User: Which surface of the target, a DUF2760 domain-containing protein, does this 76-residue minibinder cover?

Target sequence: MRIGLAFKAFFRIFSDQGFAQAVEALLAGDGPAEPPPEKPAVDPAAVQILGLLQREGRLVDFLQEDLEGASDAQLGAVVRTTVYEGCRRAFKEYLDLVPVLDSSEGETVTVESGFDASAIRLIGRVEGDPPFQGVLRHPGWRLKTARLPVPPEGSDDSVISPAEVEIQ

Starting binder sequence: GEIEEALERLERMARRLPRLSGEDARRLHRDYQDLIDDVIEEYVDDLDRDQAERLFRLFLFGLRARRRIEREARAQ

The two are predicted to dock like this:
């Protein structure tokens, strides 16, 4: 009984790196590793981008607030100087956004054979085969790269911005 | 300067306002909104990043305080 198990473990150590690592942990006195954590309930990228936009432009505050009764002119001035400027700064510093098509709205463009239908959406009466001629209605946006801030080690991975408690 | 003093005054008023009710709350909120209006009109394009963020938060607080005061008035 134990001799057979010993041989199975012995040969498996040589052939299975994960098993060898588990055996090393057991021999060091750590015991069986806990199961891998399940996927987070929220996407870490979503938390990171919301945290960035809240830090730089208070975007979540703006979108969560009830704006009833605000003067349009005053709201526009205050939102422009904080939310717009802050989020725009964040986009410039941390995101590399480019248009999908490098043409101006209203220009005629040619959509070649083999185009990526997830990147270029055709509108109207689409007949025949590429190439198509059409009017560019929106150049689209592509995220080339992102340099999202890394959360502090040990932070709650669902918190986009900490609560602020002033002690008196 | 003038901008910093106005923001600090607004922040002091914002700390007092939740502890008030009735006419005292309405009066302070009116003075608060008048100062908010003055800061926006005179200074909004001259604020640095920190000052703009503080004004934005104080502006949103003013909207919330108004709703609280109106809700309490209807309950009486």

Expert: It covers a largely helical patch where the target's nonpolar Phe62, Leu75, Val78 and Val83 lie among charged residues such as Arg58, Asp61, Glu65 and Arg80. A target loop running from Glu65 to Ala70 forms one edge. The binder lays its third helix across this patch, with support from its second helix and the loop between them. All structures and binding effects here are computed, with no experiment behind them.

User: Taking the starting design as the baseline, what does Phe56Met do to the binder?

Expert: The calculation strongly disfavors it. Phe56, in the third helix, rests against the target's Arg58, Phe62, Val78, Thr82 and Val83. With methionine, no reliable binding arrangement emerges. A flexible chain probably cannot fill this site as a broad, rigid ring does.

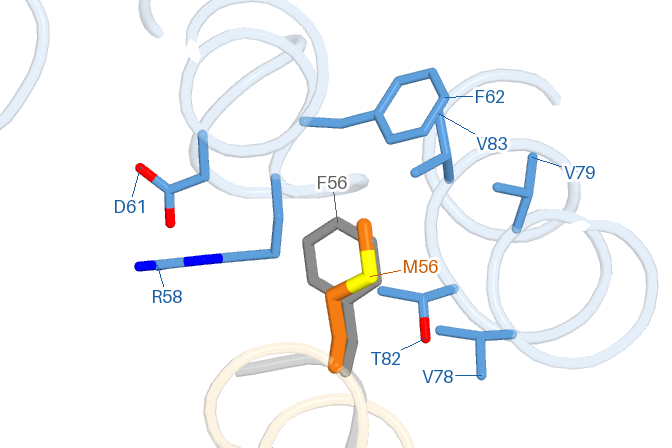
Phe56Met near target Arg58, Phe62, Val78 and Val83, with the old side chain gray, the new one orange and target residues blue. Throughout, dashed lines are the polar contacts of just the one model drawn; the description keeps to bonds found in a majority of the models.

User: What about Phe56Val?

Expert: The modelled interaction gets far weaker, and the binder's placement is again uncertain. Valine is hydrophobic but short, and likely cannot span the distance between the target's Phe62 and Thr82. Phe56 stays.

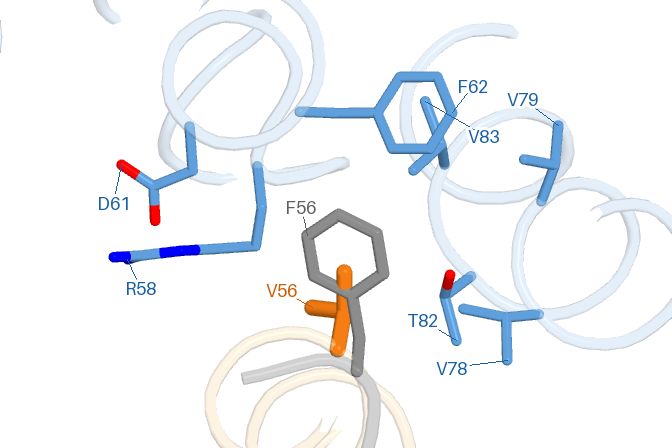
Phe56Val beside target Phe62, Val78, Thr82 and Val83.

User: How does the neighboring mutation Arg57Tyr fare?

Expert: It is predicted to stabilize the complex, and this mutant becomes the baseline. The binder's Arg57 forms a salt bridge with target Glu164, but also presses against the like-charged target Arg58. Tyrosine gives up the bridge, keeps touching Arg58, and both contacts and hydrogen-bonds to target Asp61. Relief from repulsion and the new bond plausibly outweigh the lost bridge and a few contacts that lapse nearby.

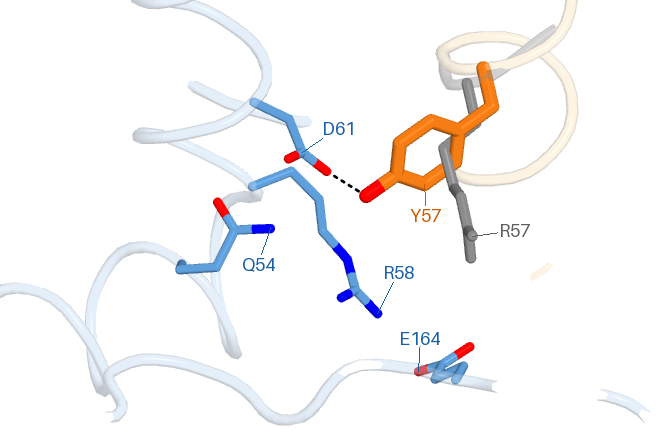
Arg57Tyr among target Arg58, Asp61 and Glu164.

User: With Tyr57 in place, what happens with Phe56Thr?

Expert: This mutant is disfavored by the calculation. Threonine still touches the target's Val78 and Thr82 and hydrogen-bonds to the latter, but no longer reaches Arg58, Phe62 or Val83. The bond seems poor compensation for the ring's coverage, so the baseline stands.

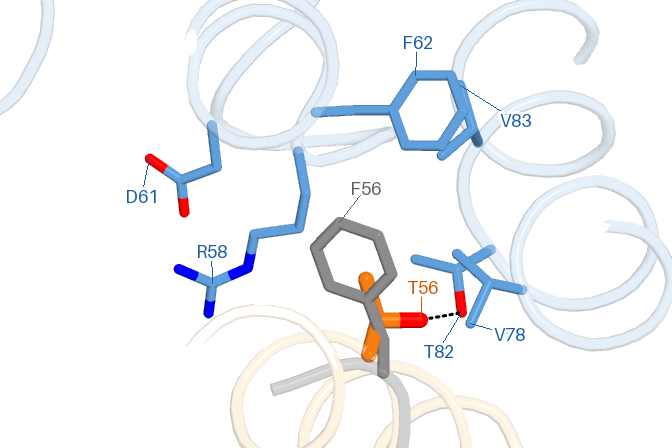
Phe56Thr with target Phe62, Val78 and Thr82.

User: And Ala52Gly, Leu55Phe and Arg64Asp together?

Expert: They are predicted to destabilize the complex severely, leaving no dependable model of it. In the baseline, the binder's Ala52 lies against target Thr81, its Leu55 grazes target Val78, and its Arg64 pairs with target Glu65. Glycine may loosen the helix, phenylalanine may crowd its surroundings, and aspartate would face a like charge. Their effects cannot be separated, and none is kept.

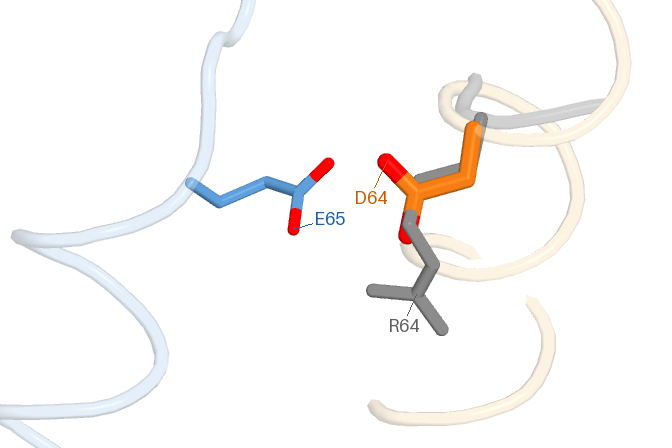
Arg64Asp opposite target Glu65.

User: What does the calculation make of Phe56Lys?

Expert: It heavily disfavors the mutation and finds no convincing bound position. Lysine would replace the ring with a positive charge among the target's nonpolar Phe62, Val78 and Val83, close to its Arg58. Burying that charge is probably costly, on top of the lost packing.

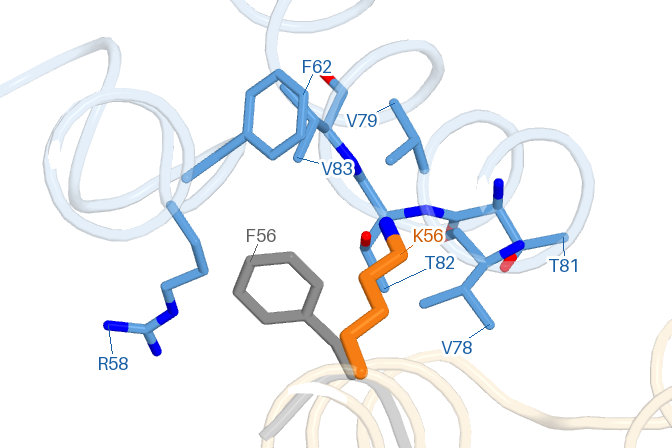
Phe56Lys laid onto the earlier design's pose, near target Arg58, Phe62 and Val78.

User: Does the charge reversal Arg66Glu change anything?

Expert: The modelled interaction stays about the same, so the baseline keeps its arginine. Either side chain, late in the binder's third helix, only brushes target Gly69. With so little contact at this edge, charge appears to matter little.

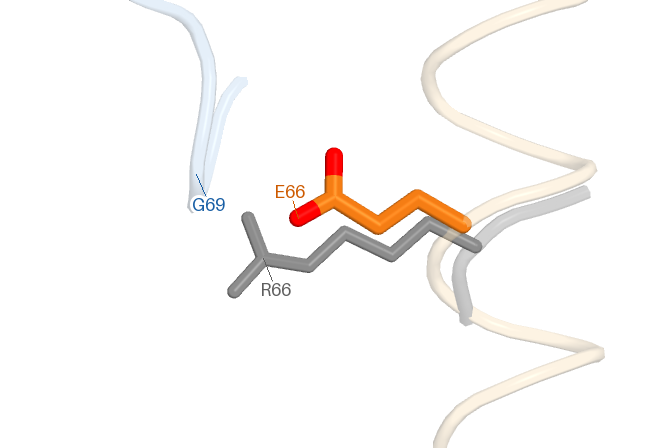
Arg66Glu next to target Gly69.

User: What comes of combining Tyr57Glu, Leu63Tyr and Arg67His?

Expert: The modelled interaction weakens sharply, and the binder has no trustworthy placement. Glutamate removes the binder's Tyr57 hydrogen bond and puts a negative charge near target Asp61. Tyrosine adds bulk where the binder's Leu63 meets target Leu67 and Ala70. Histidine is shorter than the binder's Arg67 and mostly neutral, so it is unlikely to preserve the salt bridge to target Glu65 or the bond to the Asp66 backbone. Any of these could contribute, and the set is dropped.

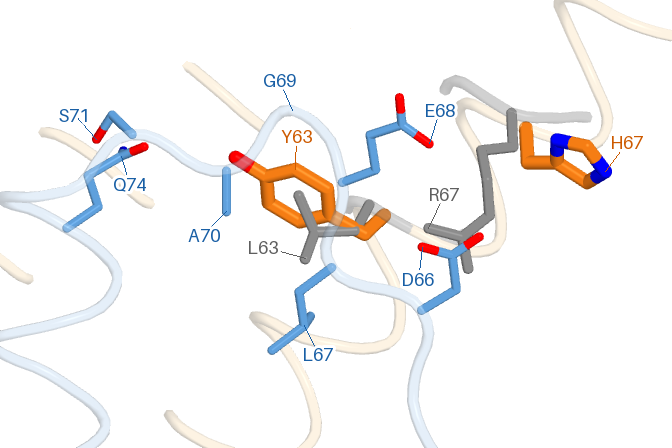
Leu63Tyr and Arg67His along target Asp66, Leu67, Glu68 and Ala70.

User: How about Phe59Met?

Expert: The calculation is essentially indifferent, and the baseline is unchanged. Phe59, midway along the third helix, touches the target's Ala70, Gln74, Leu75 and Val78. Methionine retains only Gln74 and Val78, while the binder's Gln33 and Ile36 pick up contacts with target Gln74. An aromatic ring seems dispensable here.

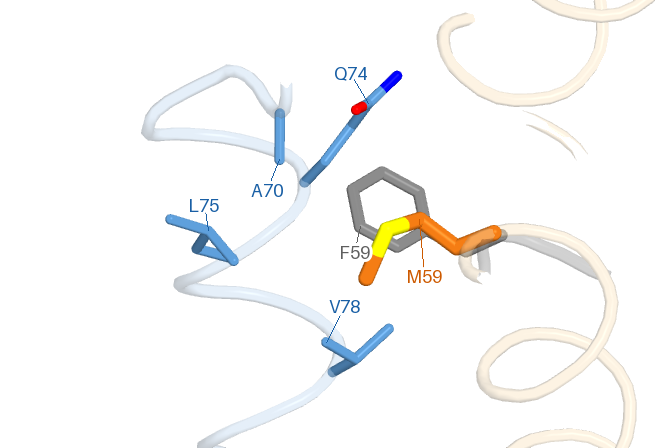
Phe59Met against target Ala70, Gln74, Leu75 and Val78.

User: And Leu63Phe?

Expert: That mutation is predicted to destabilize the complex and is not kept. The binder's Leu63 fits against both Leu67 and Ala70 in the target loop, whereas phenylalanine meets only Ala70. The binder's Phe59 also loses touch with that alanine, suggesting that the larger ring sits awkwardly against the loop.

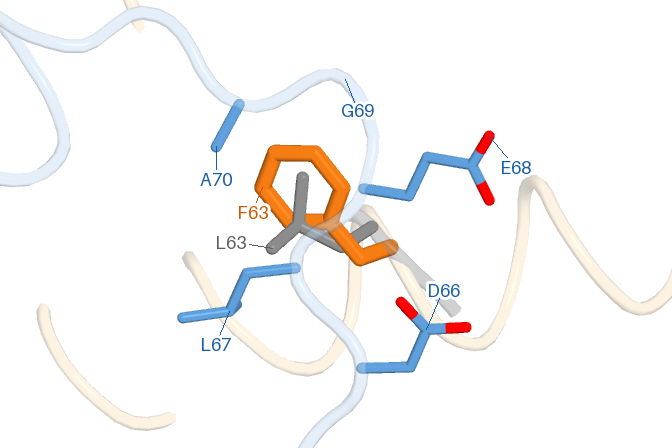
Leu63Phe beside target Leu67 and Ala70.

User: What is predicted for Asp37His, Phe56Leu and Arg64Asn in one mutant?

Expert: The combination is strongly disfavored, with no credible bound structure, and the baseline holds. It alters the binder's Asp37, which hydrogen-bonds from the second helix to target Gln74, removes the charge that pairs with target Glu65, and takes away the Phe56 ring. Other results at position 56 make the leucine a suspect, but this mutant does not isolate it.

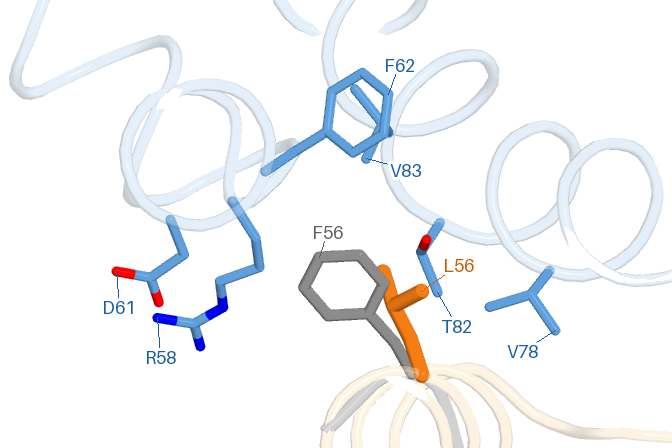
Phe56Leu laid onto the earlier design's pose, near target Phe62, Val78 and Val83.

User: What does Phe59Leu do?

Expert: The modelled interaction gets stronger, making this the new baseline. Leucine keeps the target's Gln74 and Val78 while letting go of Ala70 and Leu75. Elsewhere, the binder's Gln33 hydrogen-bonds to target Gln74, its Ala52 backbone bonds to target Thr82, and its Ile40 shifts from target Val78 to Ala77. Methionine has much the same contacts without the gain, so contacts alone do not explain it. Leucine's compact, less flexible shape may simply fit better.

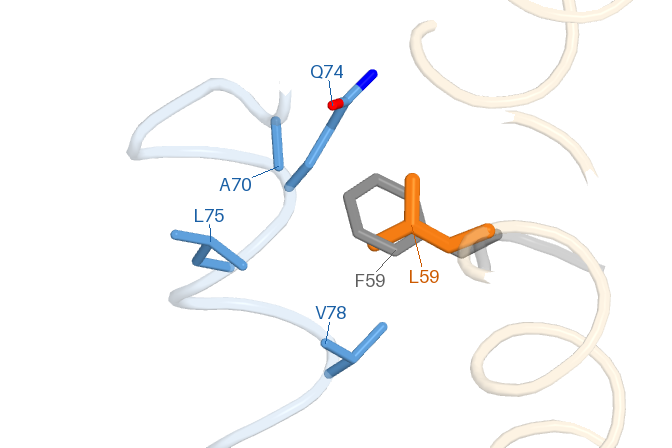
Phe59Leu with target Ala70, Gln74, Leu75 and Val78.

User: From there, what about Leu59Ala?

Expert: A large destabilization is predicted, so Leu59 remains. Alanine scarcely reaches the target's Gln74 and Val78, which leucine covers. The binder's Ile36 gains a contact with Gln74, but that apparently cannot offset the gap left by so small a side chain.

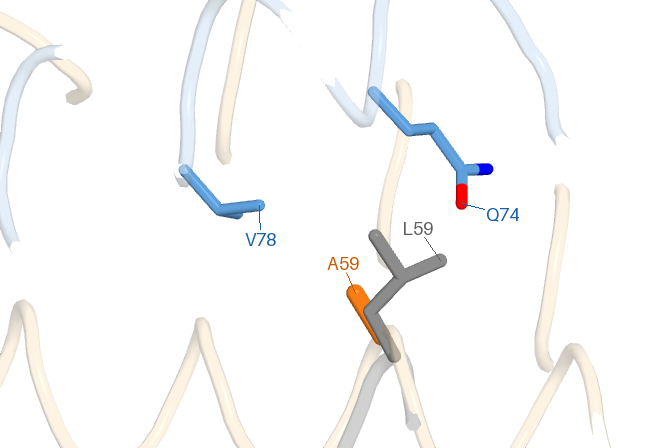
Leu59Ala facing target Gln74 and Val78.

User: How do Gln33Met, Leu58Ala and Leu60Phe fare together?

Expert: They are favored by the calculation, and all three enter the baseline. The binder's Leu60 touches only target Glu65, while phenylalanine also reaches target Phe62 and Leu67. Met33 gives up glutamine's hydrogen bond and just skims target Gln74, and binder position 58 has no lasting target contact either way. The binder's Arg49 and Arg67 gain bonds to the backbone of target Arg55 and Glu68, respectively, though Arg67 loses its bridge to target Glu65 and binder Leu63 leaves target Leu67. The wider nonpolar contact at position 60 is a tempting explanation, but the gain belongs to the set.

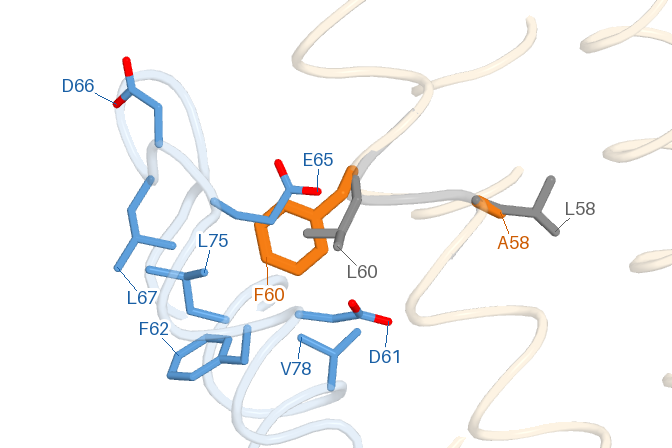
Leu60Phe and Leu58Ala, with target Phe62, Glu65 and Leu67.

User: And if that baseline takes Phe60Arg?

Expert: Predicted stability hardly moves, and Phe60 is retained. Arginine loses the target's Phe62 and Leu67 but still touches Glu65 and forms a salt bridge with Asp61. The binder's Leu63 regains target Leu67, and its Arg67 again pairs with target Glu65. Charge pairing appears to substitute for aromatic packing here, which also cautions against crediting the ring alone for the previous gain.

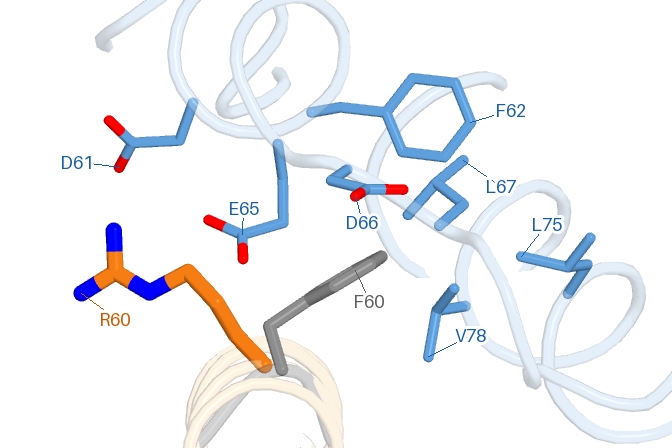
Phe60Arg among target Asp61, Phe62, Glu65 and Leu67.

User: Which design is best overall?

Expert: The one carrying Gln33Met, Arg57Tyr, Leu58Ala, Phe59Leu and Leu60Phe. Its modelled interaction is far stronger than the starting design's, and its interface is predicted with confidence.

Final binder sequence: GEIEEALERLERMARRLPRLSGEDARRLHRDYMDLIDDVIEEYVDDLDRDQAERLFYALFFGLRARRRIEREARAQ

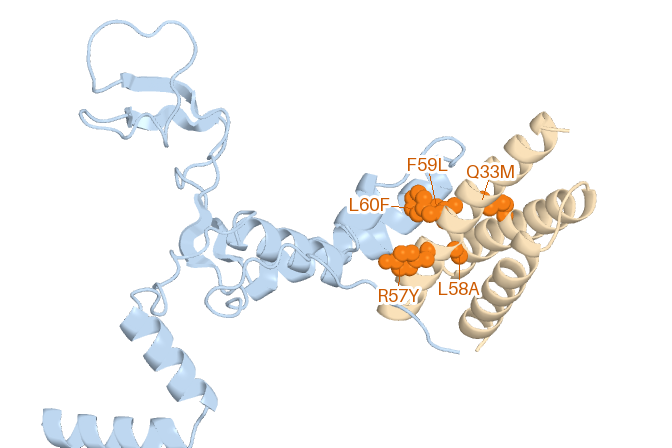
The whole final complex, with the target pale blue, the binder pale orange and side chains that differ from the start as orange spheres.

User: So what does this target want from a binder?

Expert: The predictions favor a helix anchored by phenylalanine at binder position 56, against the target's Phe62, Val78, Thr82 and Val83. They prefer tyrosine to arginine at 57, beside target Arg58 and Asp61, and leucine at both 59, over target Gln74 and Val78, and 63, by target Ala70. Position 60 accepts either a ring reaching target Phe62 and Leu67 or an arginine pairing with target Asp61, while 66 tolerates either charge.

Around that core, the best model matches binder Asp45 and Glu53 to target Arg80 and Arg58, matches binder Arg64 and Arg67 to target Glu65 and Asp66, and bonds binder Asp37 to target Gln74. The individual worth of these pairs is untested. The calculations argue against smaller, flexible or charged replacements for the binder's Phe56, a side chain as small as alanine at 59, and a bulky ring at 63.